User: What is the target, and where does the binder sit?

Advisor: It is a UPF0758 domain-containing protein from Mucilaginibacter, possibly just one domain. The site is mostly helical, with nonpolar side chains beside charged ones.

User: Here is the target: MENIKHLPPMERPREKLTQYGAAQLTDEEILAILLGSGTPQVPLGQLCTKLLEQYQLKDLAAMNLAQLCGIKGIGPAKATVLLAAAEYCKRLQPGVYLKDETACYNYLQPLLAPATQLQYVLLLMTADKQLLAFAEMGCMLPTISRVTELALESGARRIVLGRNGWPAFSNMEARCLTDLKNACSALQIICDGMMSVGSEHVKMI

And the starting minibinder: MSREEQLRVALLSLEEVEERAREFARRSPRNRRIARNHVRIFRNQVERFKREGSGEVFSQIMLMKPIFLEIIARN

Modelled complex:
């Protein structure tokens, strides 16, 4: 393979991919290859740039047909390509989906129930509830800024805060959840709630 | 406060956040991810306010700057 420094810059993503490999493409270039063309009003490069200014790739992958078609410049043809690409990725690495309270409990129970001291764990998910990561928050009620920082870092669109210990939630925990829901809402993040998890109990508010 | 005044305040807040985001992003790749995601959401919320003129959307926008400033202060 030739050294990239000795080749002229390529302006065509397909040609860049052929010569240097897919790993050398930016997100915009990958998206351009998938979408194929712009619209009469918007060149392909501009369309891709505008999409990525508004959405992460994982946000687009989590959308359904109606949501994708609602994006200016994305018609049924482009939307179906994006849906097929997302489905292709899911079939190669389907991921963990925490679709309901029971799924969250089943995921959190092995993390929290063995602990001998109070522990908070944050679940970070996509809009369609695919788990992106979890974070151990320590033995104290996490701050709003720390939770929102982790959500922004990961690109999460949905979170759940879990802890072991007692099924009853304190006034401080309830207040924290209210404040967290408000902050998350401002960031377009859904906070599903707080879950208390033990070997024989689950409770969620 | 009128809708026109609300938009002006939202745009000024976004401009300040974008400036602070550029400085924060230079510190590390992690900070760049945080800043990029916050600015993208902020811009999307301002565009939503232009379309809808909703007081609720304006209130959400007004929370976004303090959230980011607190993250900067901790890092």
């Amino acid at each position: 393979m030739e050294n990239i420094k000795h080749l002229p810059p390529m302006e065509r993503p397909r040609e860049k991919l052929t010569q240097y490999g897919a790993a050398q493409l930016t997100d915009e270039e990958i998206l351009a290859i998938l979408l194929g063309s712009g619209t009469p009003q918007v060149p392909l490069g501009q369309l891709c740039t505008k999409l990525l200014e508004q959405y992460q790739l994982k946000d687009l992958a989590a959308m359904n047909l109606a949501q994708l078609c609602g994006i200016k410049g994305i018609g049924p043809a482009k939307a179906t390509v994006l849906l097929a690409a997302a489905e292709y990725c899911k079939r190669l690495q389907p991921g963990v989906y925490l679709k309901d309270e029971t799924a969250c409990y089943n995921y959190l129970q092995p993390l929290l129930a063995p602990a001998t001291q109070l522990q908070y764990v944050l679940l970070l998910m996509t809009a369609d509830k695919q788990l992106l990561a979890f974070a151990e928050m320590g033995c104290m009620l996490p701050t709003i800024s720390r939770v929102t920082e982790l959500a922004l870092e990961s690109g999460a669109r949905r979170i759940v805060l879990g802890r072991n210990g007692w099924p009853a939630f304190s006034n401080m925990e309830a207040r924290c959840l209210t404040d967290l829901k408000n902050a998350c809402s401002a960031l377009q993040i859904i906070c599903d709630g707080m879950m208390s998890v033990g070997s024989e109990h689950v409770k969620m508010i | 406060m009128s809708r026109e005044e609300q938009l002006r305040v939202a745009l000024l807040s976004l401009e300040e956040v974008e400036e602070r985001a550029r400085e924060f992003a230079r510190r590390s790749p992690r900070n760049r991810r945080i800043a990029r995601n916050h600015v993208r959401i902020f811009r999307n919320q301002v565009e939503r306010f232009k379309r809808e003129g909703s007081g609720e959307v304006f209130s959400q926008i007004m929370l976004m700057k303090p959230i980011f400033l607190e993250i900067i202060a901790r890092n």

Advisor: The binder's second and third helices cover the target's Ser145 to Glu153 and Asn182 to Gln188. All structures and effects here are computed predictions of the interface, not measurements.

User: The binder's last residue, Asn75, hydrogen-bonds to the target's Glu149. Does Asn75Ser gain or lose affinity?

Advisor: It loses heavily in the prediction, with no reliable pose. Serine may be too short to reach Glu149.

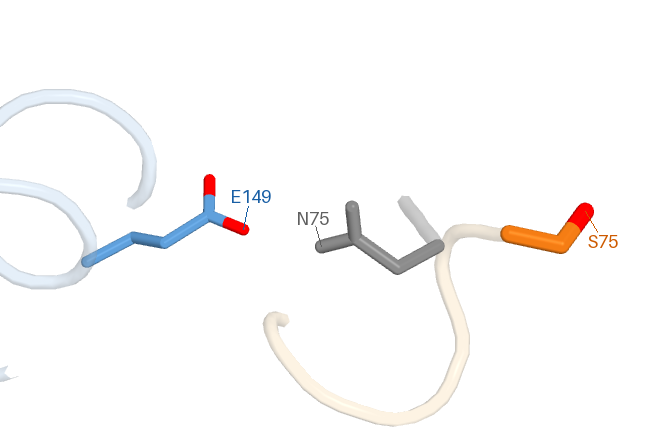
Asn75Ser near Glu149, with the old side chain gray, the new one orange and target residues blue. In every panel, a dashed line is a polar contact in that particular model; the text follows the consensus of the predictions, so the two can differ.

User: Take Arg48Glu, Glu70Arg and Ile71Gly together. The old residues respectively graze the target's Gln188 and rest on Ser145 and Glu149. Up or down?

Advisor: Predicted affinity goes far down, and placement is uncertain. Two charge reversals and a helix-loosening glycine are all suspects.

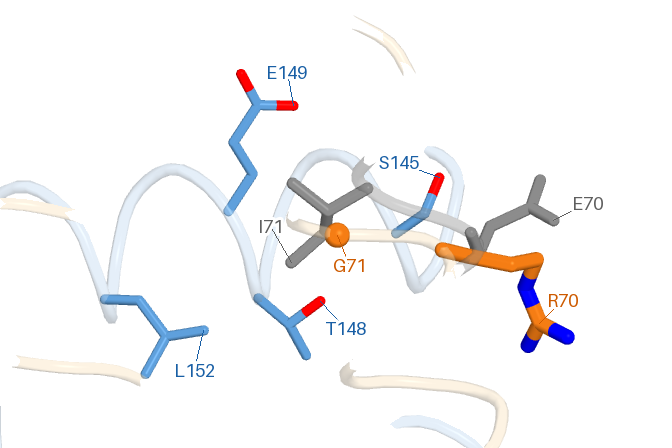
Ile71Gly and Glu70Arg overlaid on the incumbent's pose, near target Ser145, Glu149 and Leu152.

User: Binder Ile67 touches the target's Ala183 and Leu187, Glu70 touches Ser145, and Arg74 bonds to Ser145 and Glu149. Would Ile67Met, Glu70Thr and Arg74Ser strengthen binding?

Advisor: No, the variant is predicted far weaker, without a dependable pose. Losing arginine's salt bridge could contribute, but no swap is isolated.

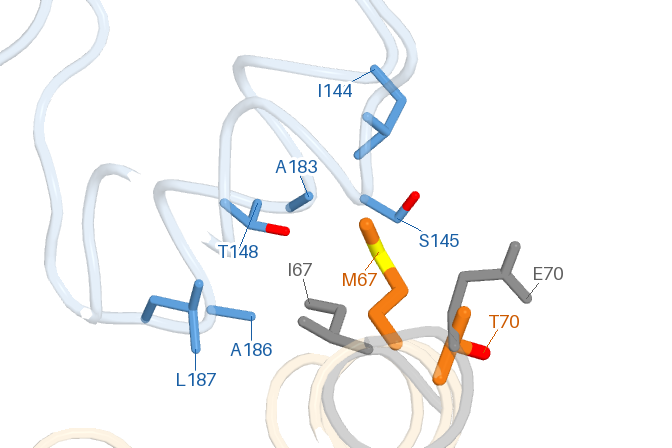
Ile67Met and Glu70Thr overlaid on the incumbent's pose, near target Ser145, Ala183 and Leu187.

User: Binder Leu63 lies against the target's Ala186. Does Leu63Phe hurt?

Advisor: Yes, modelled binding suffers badly, and docking is uncertain. The ring may be too bulky here.

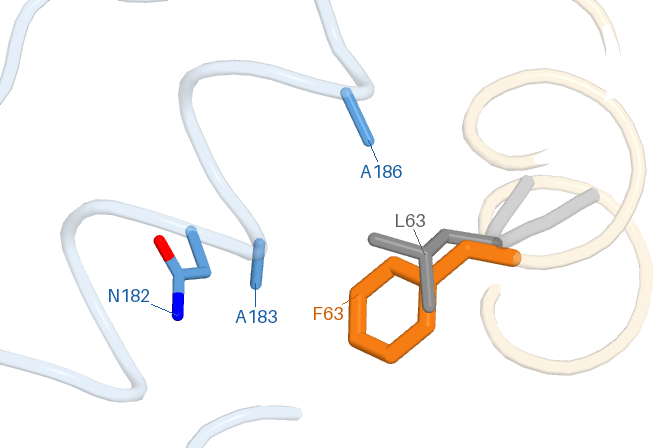
Leu63Phe near target Asn182, Ala183 and Ala186.

User: Binder Ile34 sits against the target's Leu152 and Glu153. Is Ile34Val a gain or a loss?

Advisor: A large predicted loss, with no settled pose. Valine is a carbon shorter and less suited to helices, which may loosen the fit.

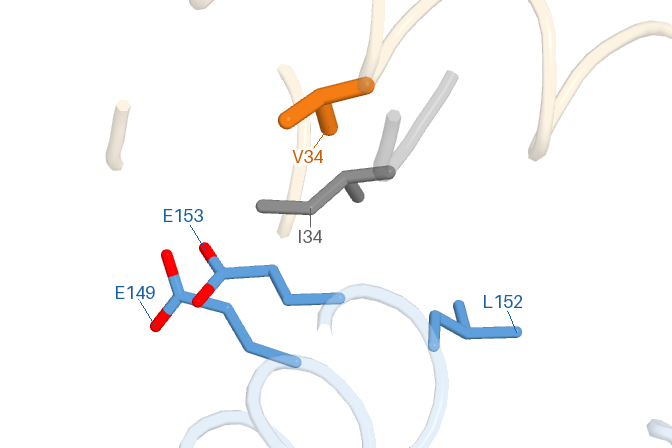
Ile34Val near target Glu149, Leu152 and Glu153.

User: Ala25, in the binder's first helix, has no lasting target contact. Which way does Ala25Gly push affinity?

Advisor: Sharply down in the model, leaving placement unclear. Contacts don't explain this, though glycine might destabilize the binder's fold.

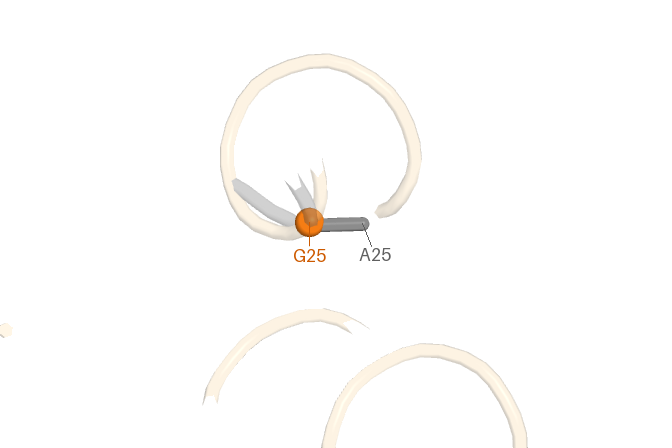
Ala25Gly overlaid on the incumbent's pose, with no target residue close enough to draw.

User: Would Asn75Tyr, replacing the asparagine bonded to the target's Glu149, make binding stronger?

Advisor: No, it is predicted much weaker, and no convincing pose emerges. Tyrosine can donate a hydrogen bond too, so the cause is unclear.

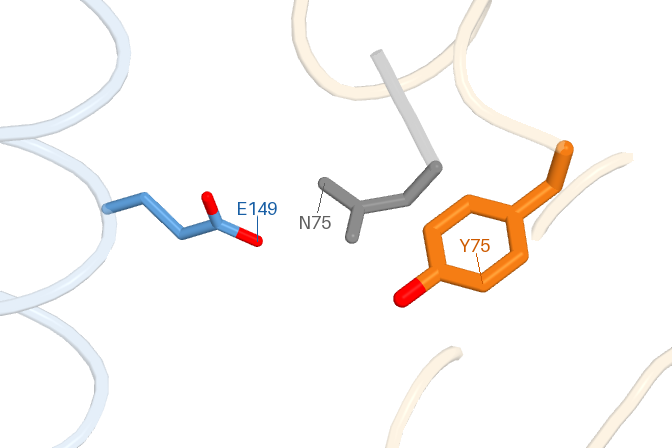
Asn75Tyr near target Glu149.

User: Binder Asn37 touches the target's Leu152 and hydrogen-bonds to its backbone. Does Asn37Tyr harm binding?

Advisor: Yes, severely in the prediction, with no trustworthy pose. A long aromatic side chain probably cannot reproduce that close backbone bond.

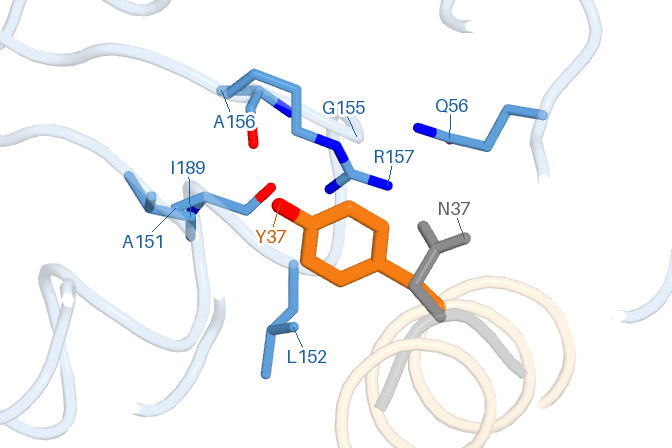
Asn37Tyr overlaid on the incumbent's pose, near target Leu152, Gly155 and Arg157.

User: Binder His38 touches the target's Leu152, while Ile71 and Asn75 meet Glu149. Do His38Ala, Ile71His and Asn75Lys gain or lose affinity?

Advisor: Together they lose a great deal of predicted affinity, and the pose is unresolved. Poorer packing is plausible, but blame can't be assigned.

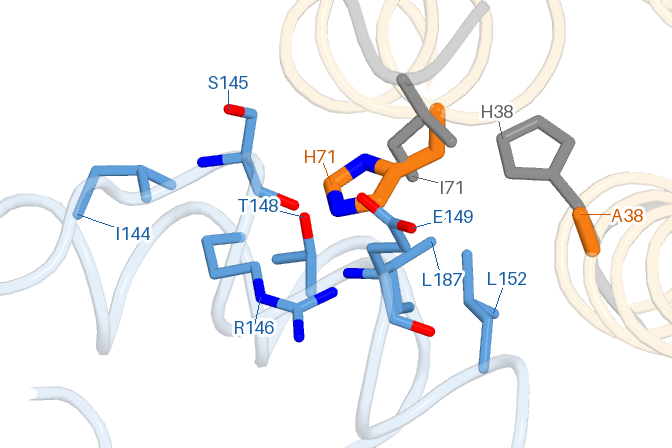
Ile71His and His38Ala overlaid on the incumbent's pose, near target Glu149, Leu152 and Leu187.

User: Binder Asn44 bonds to the target's Gln54 backbone, Arg48 brushes Gln188, and Asn75 bonds to Glu149. Up or down with Asn44Leu, Arg48Ser and Asn75Tyr?

Advisor: Down, by prediction. Leu44 and Ser48 make no lasting target contact, so the lost backbone bond may matter. Tyr75 leans on Glu149 and hydrogen-bonds to it. The contacts don't explain why this variant suffers less than Asn75Tyr alone.

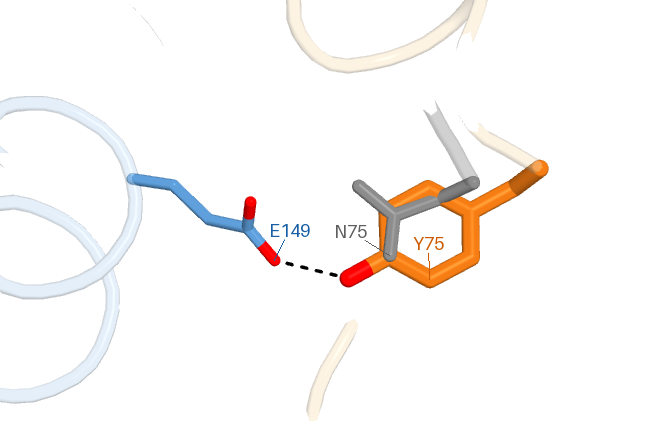
Asn75Tyr in this variant, near target Glu149.

User: Would Asn44Arg, Ile67Val and Asn75Arg strengthen binding? The old residues meet the target's Gln54, Ala183 with Leu187, and Glu149, respectively.

Advisor: No, expected binding weakens greatly, with no firm placement. Altered hydrogen bonds or reduced nonpolar packing could be responsible.

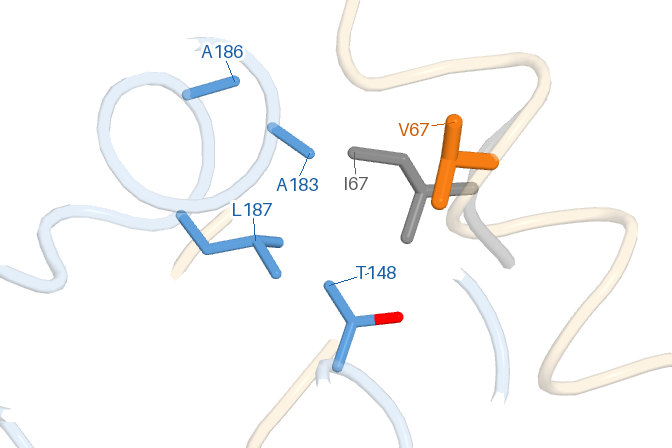
Ile67Val overlaid on the incumbent's pose, near target Ala183, Ala186 and Leu187.

User: Binder Arg40 lies along the target's Glu53 to Tyr55, Glu70 on Ser145, and Ile71 on Glu149. Do Arg40Gln, Glu70Asp and Ile71Leu hurt?

Advisor: Yes, predicted binding falls steeply, and docking is unreliable. Even mild swaps alter reach and shape, though their effects are inseparable here.

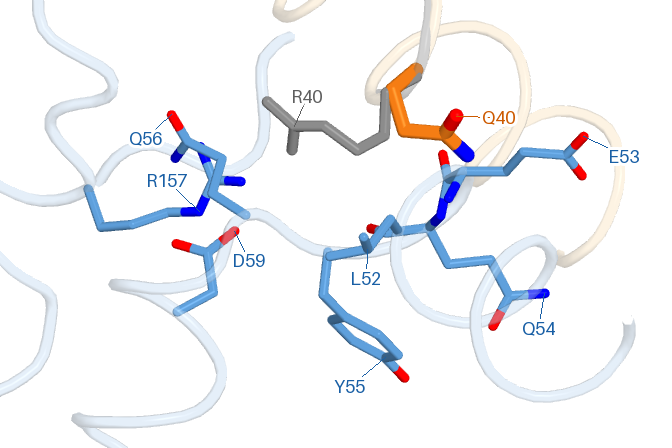
Arg40Gln overlaid on the incumbent's pose, near target Glu53, Gln54 and Tyr55.

User: Binder Arg74 hydrogen-bonds to the target's Ser145 and pairs with Glu149, close to the like-charged Arg146. Gain or loss for Arg74Val?

Advisor: A major predicted loss, without a credible pose. Valine's side chain can make neither bond, which probably outweighs any relief from repulsion.

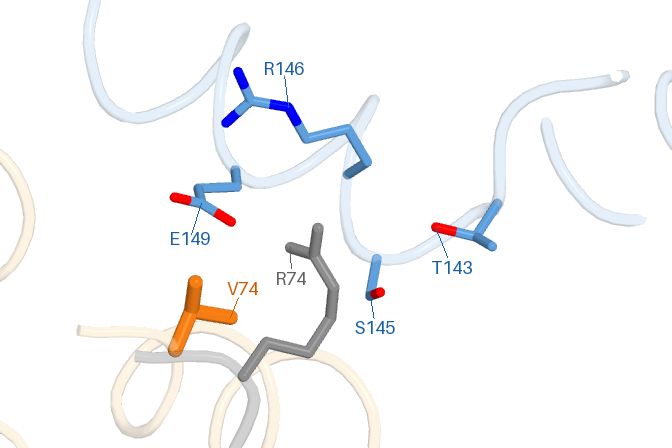
Arg74Val overlaid on the incumbent's pose, near target Ser145, Arg146 and Glu149.

User: Binder Met64 rests on the target's Ala186. Does Met64Leu move affinity up or down?

Advisor: Up, in the prediction, and this variant becomes the incumbent. Leu64 touches both Ala186 and Leu187, suggesting its branched shape fits this nonpolar patch better. Binder Gln45 gains a bond to Ala186's backbone and Ile34 reaches Glu149, while Ile41 leaves Gln188 and Glu70 leaves Ser145.

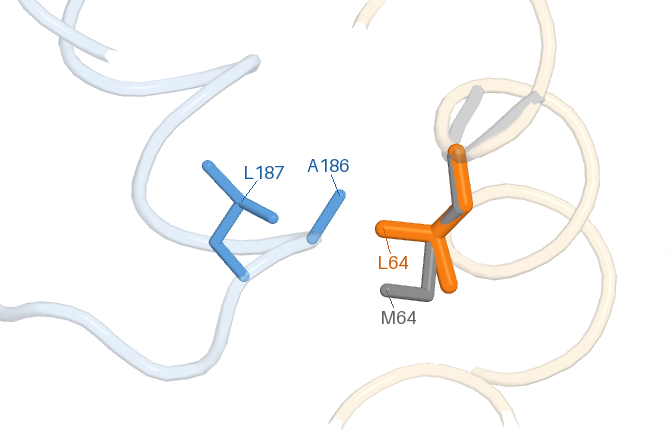
Met64Leu near target Ala186 and Leu187.

User: Binder Arg27 has no lasting target contact, Ile41 touches the target's Leu187, and Ile67 touches Ala183 and Leu187. Would adding Arg27Lys, Ile41Glu and Ile67Leu strengthen binding?

Advisor: Yes, it is predicted stronger, and all three swaps join the incumbent. Lys27 stays off the interface. Glu41 forms a salt bridge with the target's Arg157 and touches Leu187 and Gln188, while Leu67 meets Ile144, Ser145 and Ala183. Binder His38 reaches Leu187 and Glu70 bonds to Ser145, though Arg30 and Ile34 stop packing against Glu149. Charge pairing or repacking could explain the gain.

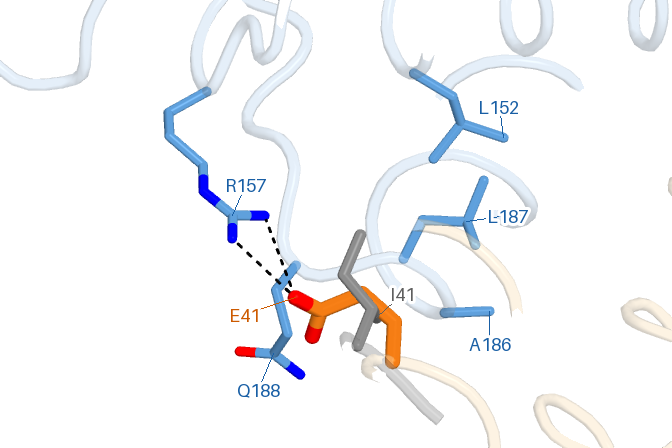
Ile41Glu near target Arg157, Leu187 and Gln188.

User: Does Glu41Ala hurt, given that this glutamate pairs with the target's Arg157 and touches Leu187 and Gln188?

Advisor: No, predicted binding is essentially unchanged, and the incumbent stays. Ala41 still touches Leu187, and its backbone bonds to Gln188. The salt bridge disappears, as do binder His38's contact with Leu187 and Gln45's bond to Ala186. The bridge therefore seems dispensable, and may not explain the previous gain.

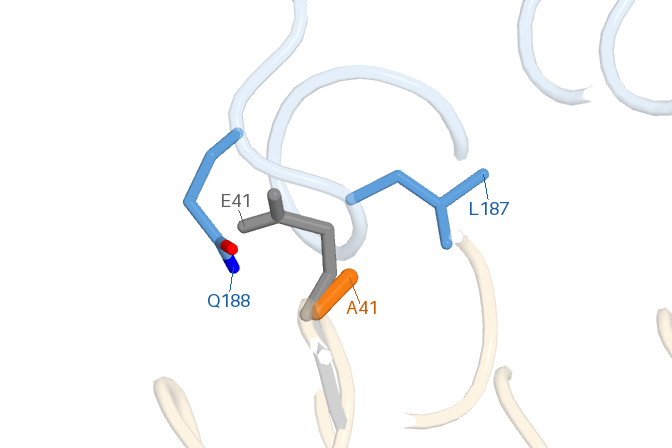
Glu41Ala near target Leu187 and Gln188, with the old binder overlaid on the new pose.

User: Binder Glu70 touches and hydrogen-bonds to the target's Ser145. Does Glu70Trp gain or lose?

Advisor: It loses substantially in the model, with no stable placement. Tryptophan removes the carboxylate and may crowd this polar spot.

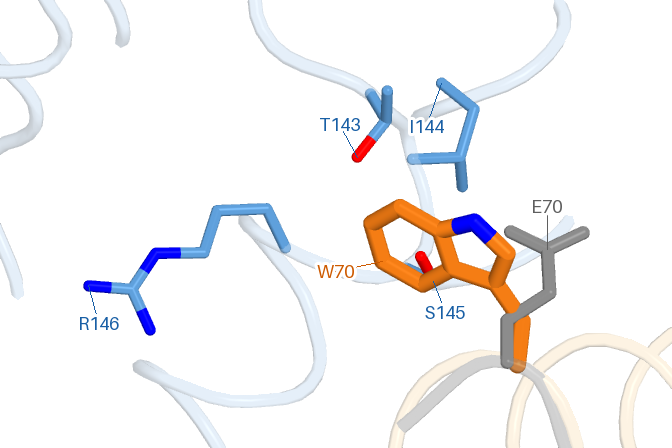
Glu70Trp overlaid on the incumbent's pose, near target Thr143, Ser145 and Arg146.

User: And Glu41Leu, replacing the glutamate that meets the target's Arg157, Leu187 and Gln188: up or down?

Advisor: Down, as predicted against the incumbent. Leu41 touches only Leu187. Binder His38 loses Leu187 and Leu67 loses Ser145, although Gln45 and Leu63 gain packing on Gln188 and Ala186. Since alanine is tolerated, nonpolar bulk is a likelier problem than the missing charge.

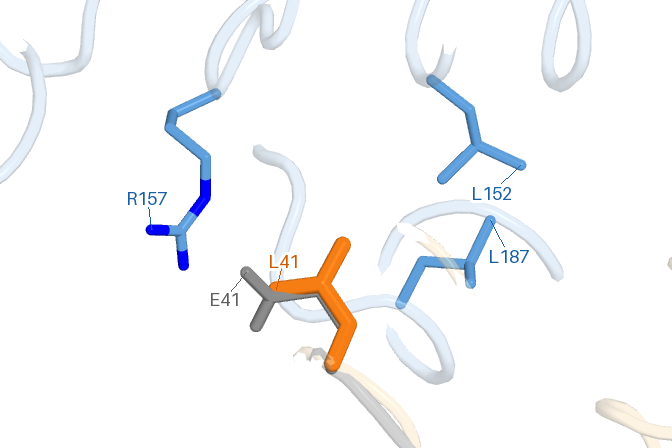
Glu41Leu near target Leu152, Arg157 and Leu187, with the old binder overlaid on the new pose.

User: Which design comes out best overall?

Advisor: The one carrying Arg27Lys, Ile41Glu, Met64Leu and Ile67Leu. It is predicted to bind far better than the start, with a confidently modelled interface: MSREEQLRVALLSLEEVEERAREFARKSPRNRRIARNHVREFRNQVERFKREGSGEVFSQIMLLKPLFLEIIARN

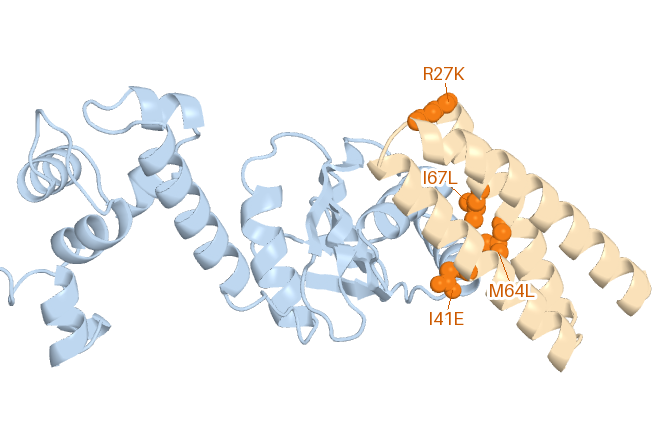
The final complex, with the target pale blue, the binder pale orange and side chains changed from the start as orange spheres.

User: What does this target want from a binder?

Advisor: The predictions favor aliphatic side chains on the target's nonpolar surfaces: binder Ile34 on Leu152, Leu63 beside Asn182, and Leu64 on Ala186 and Leu187. Leu67 against Ile144 and Ala183 fits this pattern, though it is never tested alone.

They also favor well-placed polar partners: binder Asn37 for the target's Leu152 backbone, Glu70 for Ser145, Arg74 for Ser145 and Glu149, and Asn75 for Glu149. Binder Arg30 pairs with Glu149 and Glu153, and Gln45 and Gln60 bond to Ala186 and Ser185, but these positions are never varied. At binder position 41, glutamate and alanine both do better than leucine.

The predictions disfavor large aromatics at binder positions 37, 63, 70 and 75, shorter side chains at 34, 74 and 75, and glycine at 25. Most of those losses come from the starting design and lack a reliable pose, so their explanations remain tentative.